Editing a nanobody against a UPF0223 protein

The target was a UPF0223 protein from Bacillota, possibly a single domain of it. The site combined a mostly hydrophobic helical surface, bordered by acidic residues, with the loop at the start of the chain. Every structure and binding verdict here came from computation, and none was measured.

Target sequence: MYDYPLDPSWSIDEITTVIALYNAVEKAYEGGIARHEFMNAYRAFTAIVDSQAMQKQLDRAFEKASSYSIYKVFKEAQKGVEWIQL

Starting nanobody: DVQLVESGGGLVQPGGSLRLSCAASGRTSRILISGWFRQAPGKAREFVVAILSGNITLDAVSLEGRFTISRDNAKNTVYLQINSLRPEDTAVYYCASDRKFSSETFSSPSGYAYWGQGTLVTVSS

Backbone model:
Amino acid sequence: MYDYPLDPSWSIDEITTVIALYNAVEKAYEGGIARHEFMNAYRAFTAIVDSQAMQKQLDRAFEKASSYSIYKVFKEAQKGVEWIQL
Amino acid sequence: DVQLVESGGGLVQPGGSLRLSCAASGRTSRILISGWFRQAPGKAREFVVAILSGNITLDAVSLEGRFTISRDNAKNTVYLQINSLRPEDTAVYYCASDRKFSSETFSSPSGYAYWGQGTLVTVSS
């Protein structure tokens, strides 16, 4: 079990949205995820965390906890593949 | 595939404190939320407090902060510290957990897939 990096100042709805991104990244590493499903979660995440500096902080914290990189999954999605599997 | 076992209930005097434990076993990976509910005799099961991954706590407003949840990931164990105990806190306390989180159901029994057997807390003079 590992802890998700979450900010206590977020609303419950914002926390739910960020968790959905973490779940999408986990799926990409563990069994695959459709590109559109990941990109929907990613866009919702960046609407809440709209600072690139904060996005990088969360990516580093999440990778430290999980071994999974949000950025690497996003890079796979940018290649245009319809199924993301890392 | 997840088993939850509560312990630590018992008889306690008003004003006292008690710590309940909830040990998880089985396929405990990806438990995202753990919570405590209670059920007094003749009443519906009531949300007490939950802890979400990242140590975010979600409290029932009516309980005035007397209930504190904490977690030990190495032991797969969640704790409920109950302070300033009152007779109305007498209930069976249930541990619950789930791999999903919903802002709409985290305070409802329907939001949790896994449940313990309950542990009785009795507060009497």

Residues were numbered sequentially along each chain, not by an antibody scheme. In the starting binder, CDR1 lay against the target's Met1, Tyr4 and Ile19 and paired with Glu26 and Glu30. CDR2 spanned the loop and the helical surface, while CDR3 gathered around the target's Ile12. From the binder's framework, Arg71 formed a salt bridge with the target's Asp3. Each step edited the current lead, the best design up to that point, and was compared with it.

Step 1 put phenylalanine in place of Arg30 in CDR1 and leucine in place of Phe101 in CDR3. The arginine had formed salt bridges with the target's Glu26 and Glu30, and the Phe101 ring had rested on Ile12 and Thr16. The pair was annotated as affinity-reducing in the prediction and was dropped. No reliable pose emerged. Losing the charge pairing was a plausible cost, but this step could not separate the two edits.

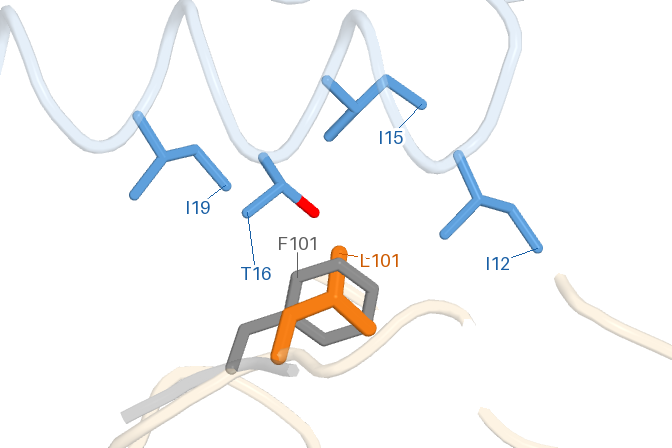
Leucine in place of Phe101, with the old side chain in gray, the new one in orange and the target's Ile12, Ile15, Thr16 and Ile19 in blue. Dashes in these pictures mark polar contacts in a single prediction; some don't hold up in repeat predictions, and the text doesn't count them.

Step 2 considered asparagine in place of Gly54, a CDR2 residue that only grazed the target's Asp3 and Tyr4. Relative to the current lead, predicted affinity was lowered, so glycine stayed. The variant could not be placed with confidence, leaving no contacts to explain the result.

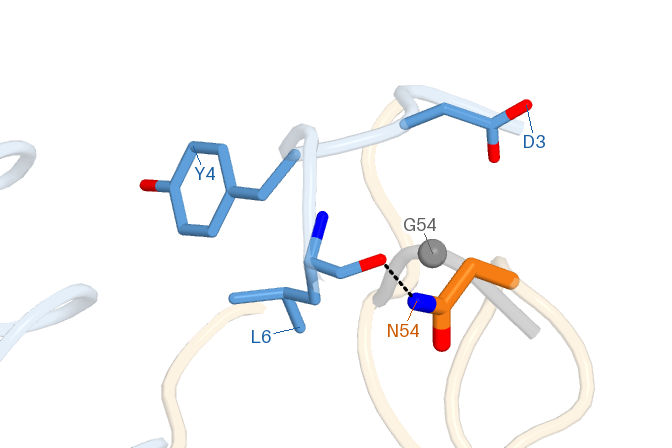
Asparagine in place of Gly54, near the target's Asp3, Tyr4 and Leu6.

Step 3 put arginine in place of Leu52, which lay in CDR2 against the target's Ile19. The modelled grip loosened greatly, and the edit was discarded. The pose was uncertain, but a long, charged side chain probably fitted poorly on this hydrophobic patch, where little could compensate it for shedding water.

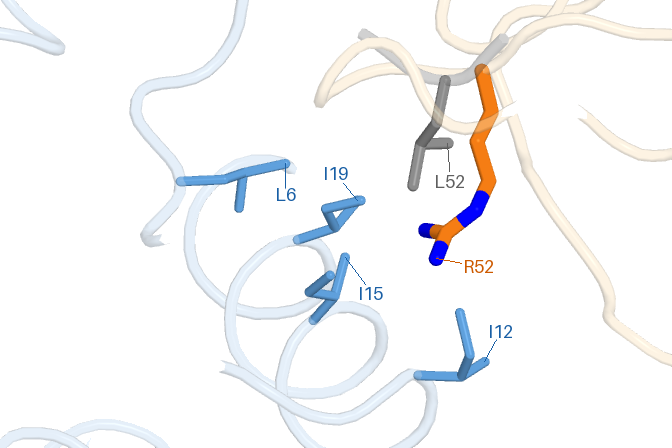
Arginine in place of Leu52, with the target's Leu6, Ile12, Ile15 and Ile19.

Step 4 put phenylalanine in place of both Arg30 and Ser103. The arginine had paired with the target's two glutamates, while the CDR3 serine had touched Ile12 and hydrogen-bonded to Asp13. According to the structural model, binding decreased, and neither edit was kept. There was no dependable pose to inspect, though phenylalanine could not have reproduced either residue's polar interactions.

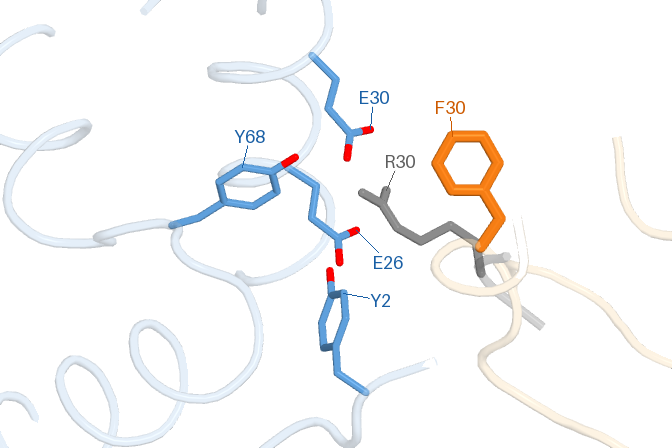
Phenylalanine in place of Arg30, near the target's Tyr2, Glu26, Glu30 and Tyr68.

Step 5 combined isoleucine in place of Leu58, in CDR2, with tyrosine in place of Ser103. The leucine had just reached the target's Ile12, and the serine had contacted Ile12 and Asp13. The pair was expected to weaken binding and was set aside. Its placement was unresolved. An aromatic ring may have been too bulky at position 103, although the isoleucine could also have mattered.

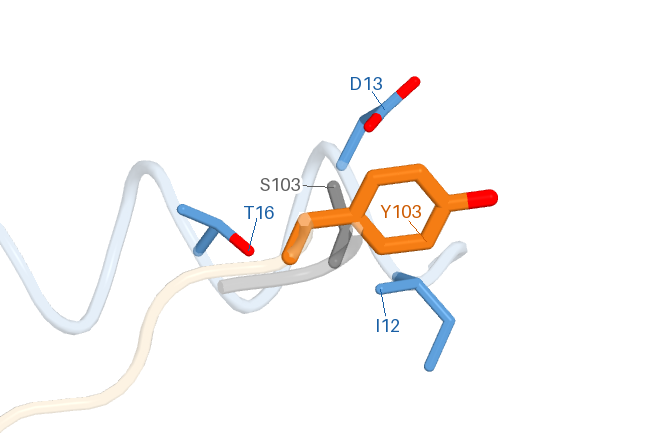
Tyrosine in place of Ser103, beside the target's Ile12, Asp13 and Thr16.

Step 6 put asparagine in place of Arg30, the partner of the target's Glu26 and Glu30, and histidine in place of Ser53. That CDR2 serine had leaned on the target's Tyr4 and hydrogen-bonded to its backbone. In short, the prediction was worse binding, and the current lead stood. Asn30 found no lasting contact, while His53 stayed against Tyr4 and bonded to the backbone of Tyr2 instead. The missing salt bridges seemed the likelier cost, though neither edit was isolated.

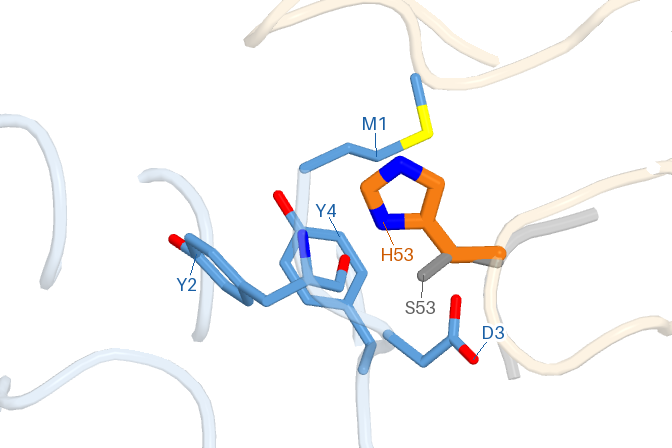
Histidine in place of Ser53, along the target's Met1, Tyr2, Asp3 and Tyr4.

Step 7 tried leucine in place of Phe101 alone, removing the ring that covered the target's Ile12 and Thr16. The computed annotation was roughly affinity-neutral, and phenylalanine stayed. Leu101 held on to Ile12 but not Thr16, and the binder's Leu52 came away from Ile19. A smaller hydrophobic residue apparently sufficed, which pointed to the Arg30 edit as the main liability in step 1.

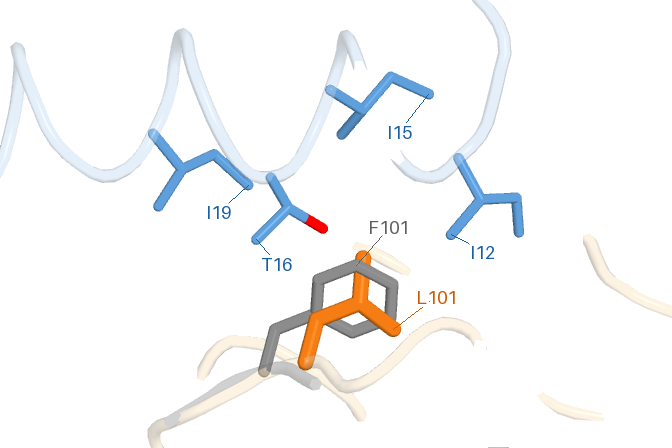
Leucine in place of Phe101, facing the target's Ile12, Ile15, Thr16 and Ile19.

Step 8 considered methionine in place of Ile56 with histidine in place of Ser103. The CDR2 isoleucine had nestled among the target's Leu6, Pro8 and Ile15, and the serine had met Ile12 and Asp13. Predicted affinity fell below that of the current lead, and both edits were dropped. No trustworthy pose resulted. A longer, more flexible chain at 56 or a bulky ring at 103 might have spoiled the fit.

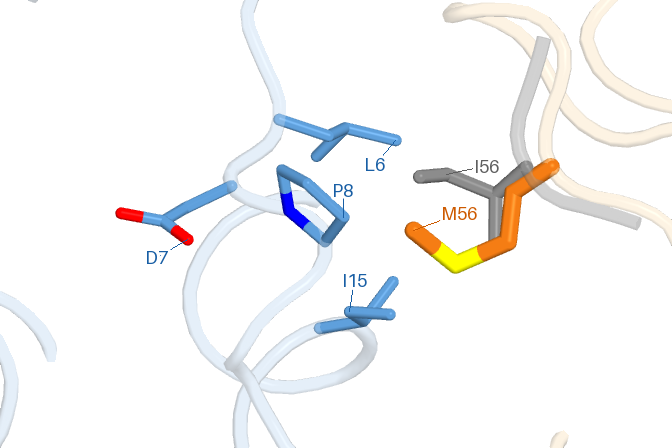
Methionine in place of Ile56, with the target's Leu6, Asp7, Pro8 and Ile15.

Step 9 put histidine in place of Arg30, which bridged to the target's Glu26 and Glu30, and phenylalanine in place of Leu52, which touched Ile19. The variant's predicted grip loosened, so the starting design remained the current lead. The geometry was uncertain. Histidine, shorter and mostly uncharged, probably substituted poorly for arginine, and the phenylalanine may have crowded the helix.

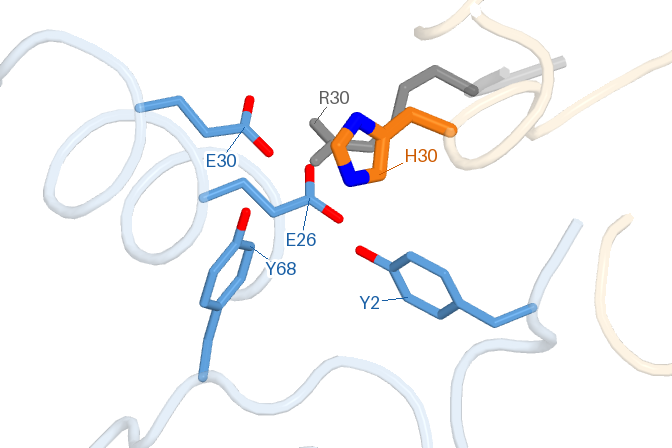
Histidine in place of Arg30, near the target's Tyr2, Glu26, Glu30 and Tyr68.

Step 10 put arginine in place of Gly54 and proline in place of Ser103. The glycine had skimmed the target's Asp3 and Tyr4, and the serine had touched Ile12 and bonded to Asp13. According to the structural model, binding increased, and this variant became the current lead. Arg54 formed a salt bridge with Asp3 and also hydrogen-bonded to it through its own backbone. Pro103 gave up the Asp13 bond but lay against both Ile12 and Thr16, and the binder's Asn55 gained contact with Pro8. The new charge pair, the compact and rigid proline, or both could have accounted for the gain.

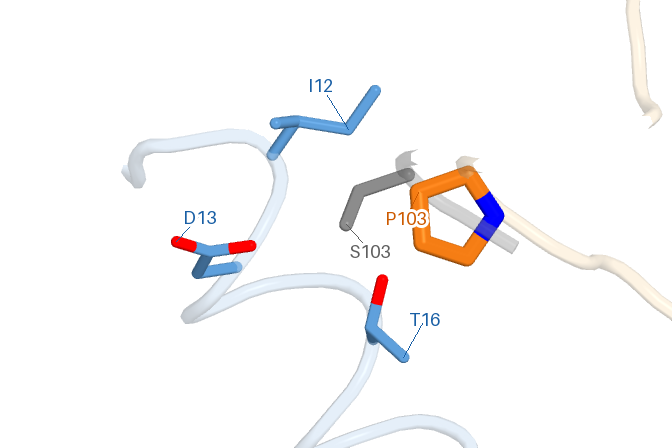
Proline in place of Ser103, beside the target's Ile12, Asp13 and Thr16.

Step 11 put tyrosine in place of Leu58, which had only brushed the target's Ile12. The edit was expected to improve binding and was carried forward. Tyr58 settled against Ile12, suggesting that the larger ring closed a gap left by leucine. Elsewhere, the binder's Leu52 gained contact with Leu6, while Arg30 lost its salt bridge to Glu26.

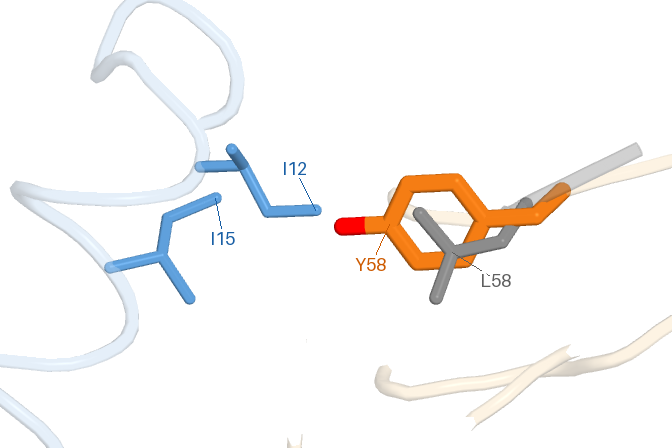
Tyrosine in place of Leu58, near the target's Ile12 and Ile15.

Step 12 put lysine in place of Leu32 in CDR1 and methionine in place of Asn55 in CDR2. The leucine had sat against the target's Tyr4 and Ile19, and the asparagine against Pro8. The short version was much worse predicted binding, and neither edit was kept. Lys32 hydrogen-bonded to Tyr4 and formed a salt bridge with Glu26 but no longer covered Ile19, while Met55 stayed on Pro8. The new polar bonds apparently failed to repay the loss of hydrophobic packing, of the asparagine's amide, or of both.

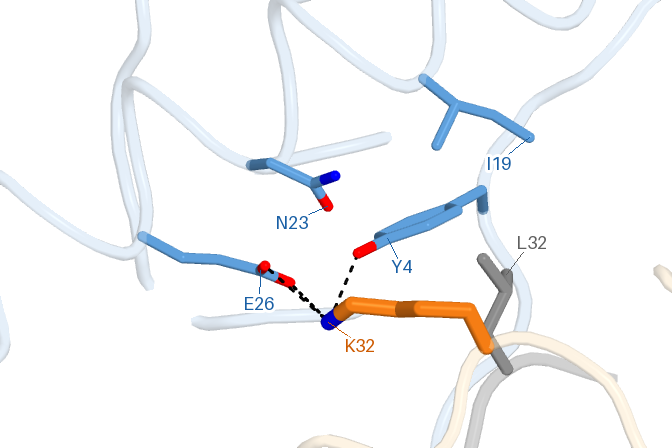
Lysine in place of Leu32, with the target's Tyr4, Ile19, Asn23 and Glu26.

Step 13 put methionine in place of Leu32, the neighbor of the target's Tyr4 and Ile19, and arginine in place of Ser53, by then in only light contact with Asp3 and Tyr4. The computed annotation was strongly affinity-reducing, and the pair was discarded. No convincing pose was found. Arginine may have been too large so close to the target's loop, though losing the leucine could also have hurt.

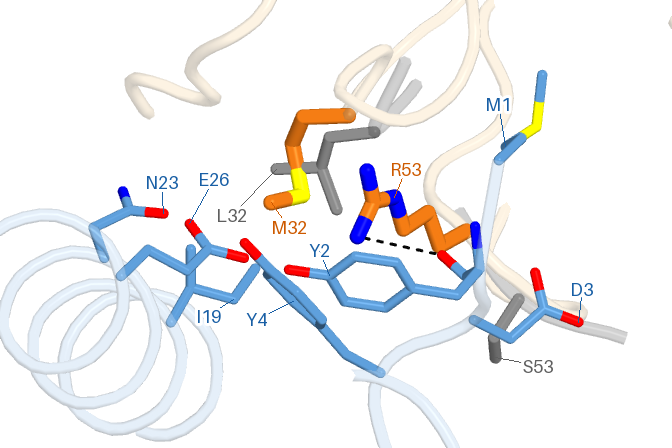
Arginine in place of Ser53 and methionine in place of Leu32, with target residues including Asp3, Tyr4 and Ile19.

Step 14 considered lysine in place of Thr28, a CDR1 residue in marginal contact with the target's Met1. Predicted affinity was neither appreciably raised nor lowered, so the current lead was retained. Lys28 had no consistent partner on the target, as might be expected at the rim of the interface.

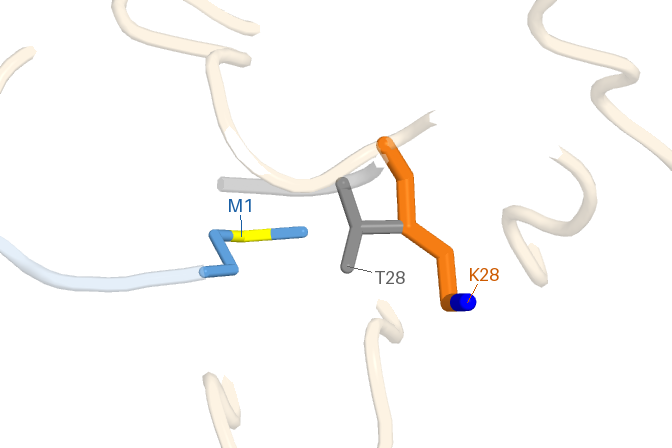
Lysine in place of Thr28, near the target's Met1.

Step 15 put tyrosine in place of Arg54 and valine in place of Ile56. In the current lead, the arginine held the target's Asp3 only through its own backbone, and the isoleucine touched Leu6, Pro8 and Ile15. The modelled grip tightened, and both edits were adopted. Tyr54 kept the backbone bond, Val56 kept the same hydrophobic partners, and the binder's Arg30 regained its salt bridge with Glu26. A positive charge at 54 therefore seemed unnecessary, but the unchanged contacts at the edited positions did not explain the gain.

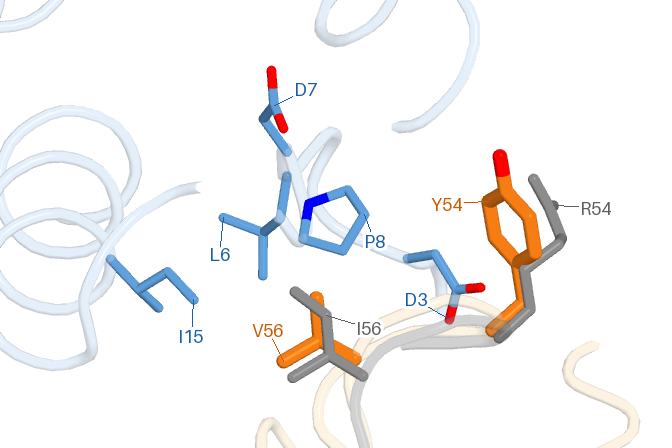
Valine in place of Ile56 and tyrosine in place of Arg54, with the target's Asp3, Leu6, Pro8 and Ile15.

Step 16 put leucine in place of Ile33, a CDR1 residue with no stable target contact, and valine in place of Leu52, which rested on the target's Leu6 and Ile19. According to the structural model, binding increased, and both edits joined the current lead. Leu33 still had no regular partner, and Val52 only grazed Leu6 and Ile19. However, the binder's Ser29 gained a backbone-to-backbone hydrogen bond with Tyr2 and Ser53 bonded to the backbone of Tyr4, while Tyr54 lost its bond to Asp3. One or both edits may have let the binder settle differently along the target's loop.

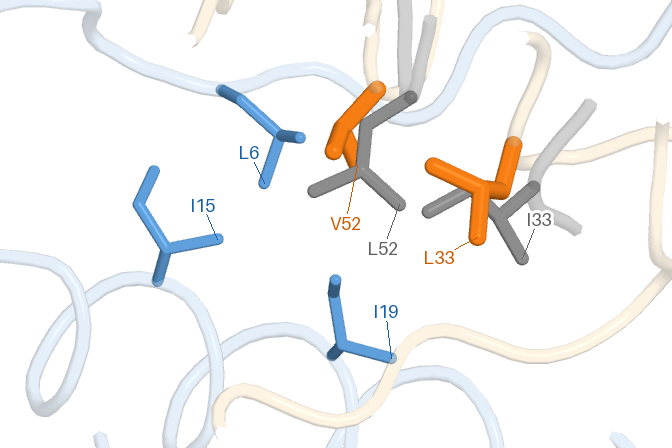
Valine in place of Leu52 and leucine in place of Ile33, with the target's Leu6, Ile15 and Ile19.

Step 17 put arginine in place of Phe101, whose ring by then lay on the target's Ile12 and Ile19. The edit was expected to weaken binding greatly and was rejected. Arg101 left both isoleucines for Asn23, the bonds from the binder's Ser29 and Ser53 to the loop disappeared, and its Glu104 came near the like-charged Asp13 of the target. Since leucine had been tolerated earlier, the position probably needed hydrophobic character more than an aromatic ring.

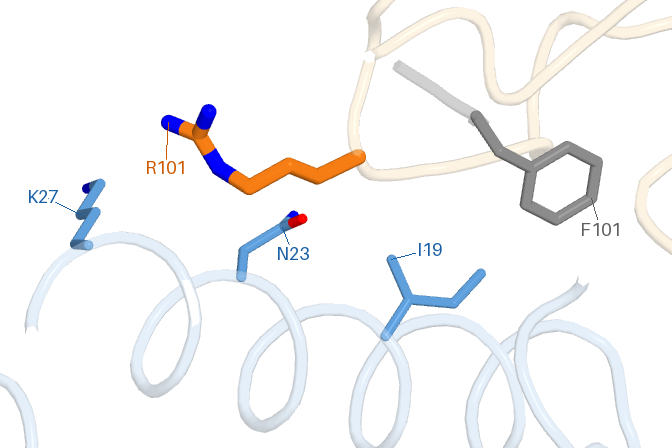
Arginine in place of Phe101, with the old binder laid onto the new pose near the target's Ile19, Asn23 and Lys27.

Step 18 put leucine in place of Asn55, which touched the target's Pro8 and hydrogen-bonded to the backbone of Leu6. In short, the prediction was far worse binding, and asparagine stayed. Leu55 still reached Pro8, but its side chain could not form the hydrogen bond. The binder's Ser29 also lost its backbone bond to Tyr2, while Thr28 gained one to Met1. With leucine and asparagine similar in shape, the missing amide was the likely cause.

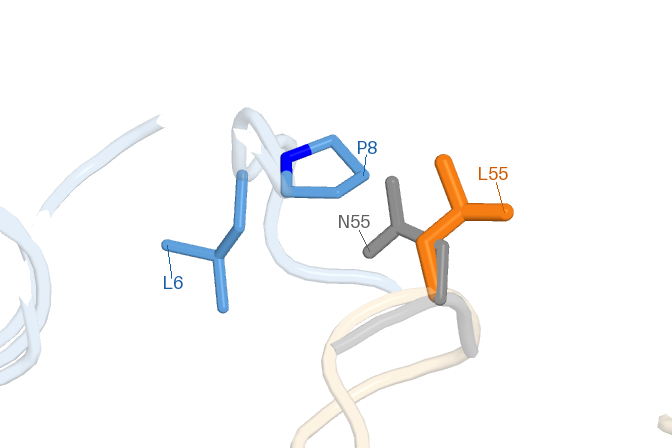
Leucine in place of Asn55, beside the target's Leu6 and Pro8.

Step 19 put tyrosine in place of both Ser53 and Asn55. The serine had touched the target's Tyr4 and Leu6, the asparagine had touched Pro8, and each had bonded to the loop's backbone. The computed annotation was strongly affinity-reducing, and the pair was dropped. No reliable pose emerged, but large rings probably could not preserve those close-range hydrogen bonds.

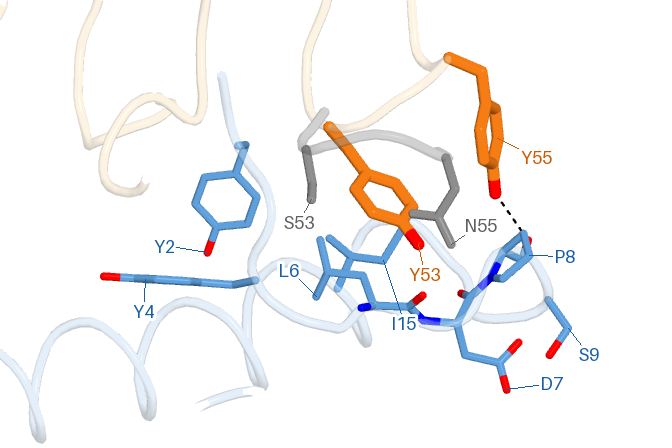
Tyrosine in place of Ser53 and Asn55, with target residues including Tyr4, Leu6 and Pro8.

The best design overall came from step 16 and was predicted to bind far better than the starting nanobody, with a confidently modelled interface. Its changed residues were Leu33, Val52, Tyr54, Val56, Tyr58 and Pro103.

Final nanobody: DVQLVESGGGLVQPGGSLRLSCAASGRTSRILLSGWFRQAPGKAREFVVAIVSYNVTYDAVSLEGRFTISRDNAKNTVYLQINSLRPEDTAVYYCASDRKFSPETFSSPSGYAYWGQGTLVTVSS

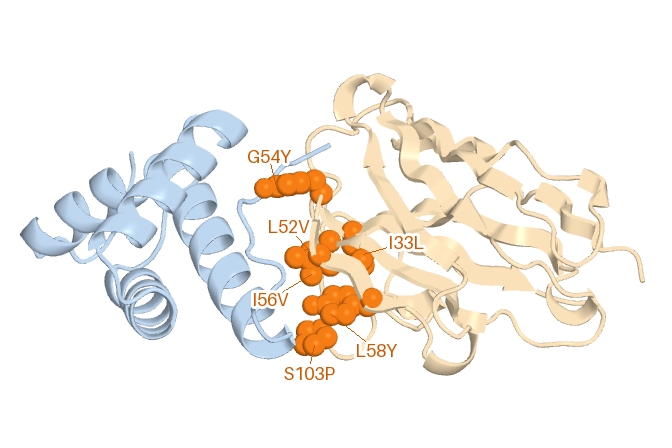
The whole final complex, with the target in pale blue, the binder in pale orange and the side chains that differ from the start as orange spheres.

Taken together, the predictions favored hydrophobic cover for the target's helical surface. The binder's Tyr58, Phe101, Pro103 and Phe106 surrounded Ile12, Leu32 spanned Tyr4 and Ile19, and Val56 fitted among Leu6, Pro8 and Ile15. Only the tyrosine at 58 was shown to help on its own, since the other retained edits arrived in pairs. Compact nonpolar residues featured at binder positions 52, 56 and 103, while 54 accommodated arginine or tyrosine beside Asp3.

Along the target's loop, the predictions favored small polar side chains at binder positions 53 and 55 that could bond to exposed backbone, alongside backbone pairing from Ser29 and Ile31 to Tyr2. They also favored keeping Arg30 opposite the target's glutamates, while the unedited Arg71 paired with Asp3. The clearest things to avoid were arginine at 52 or 101 and leucine at 55. Replacing Arg30 or Leu32, or putting a bulky residue at 53 or 103, also went with weaker predicted binding, though always in the company of a second edit.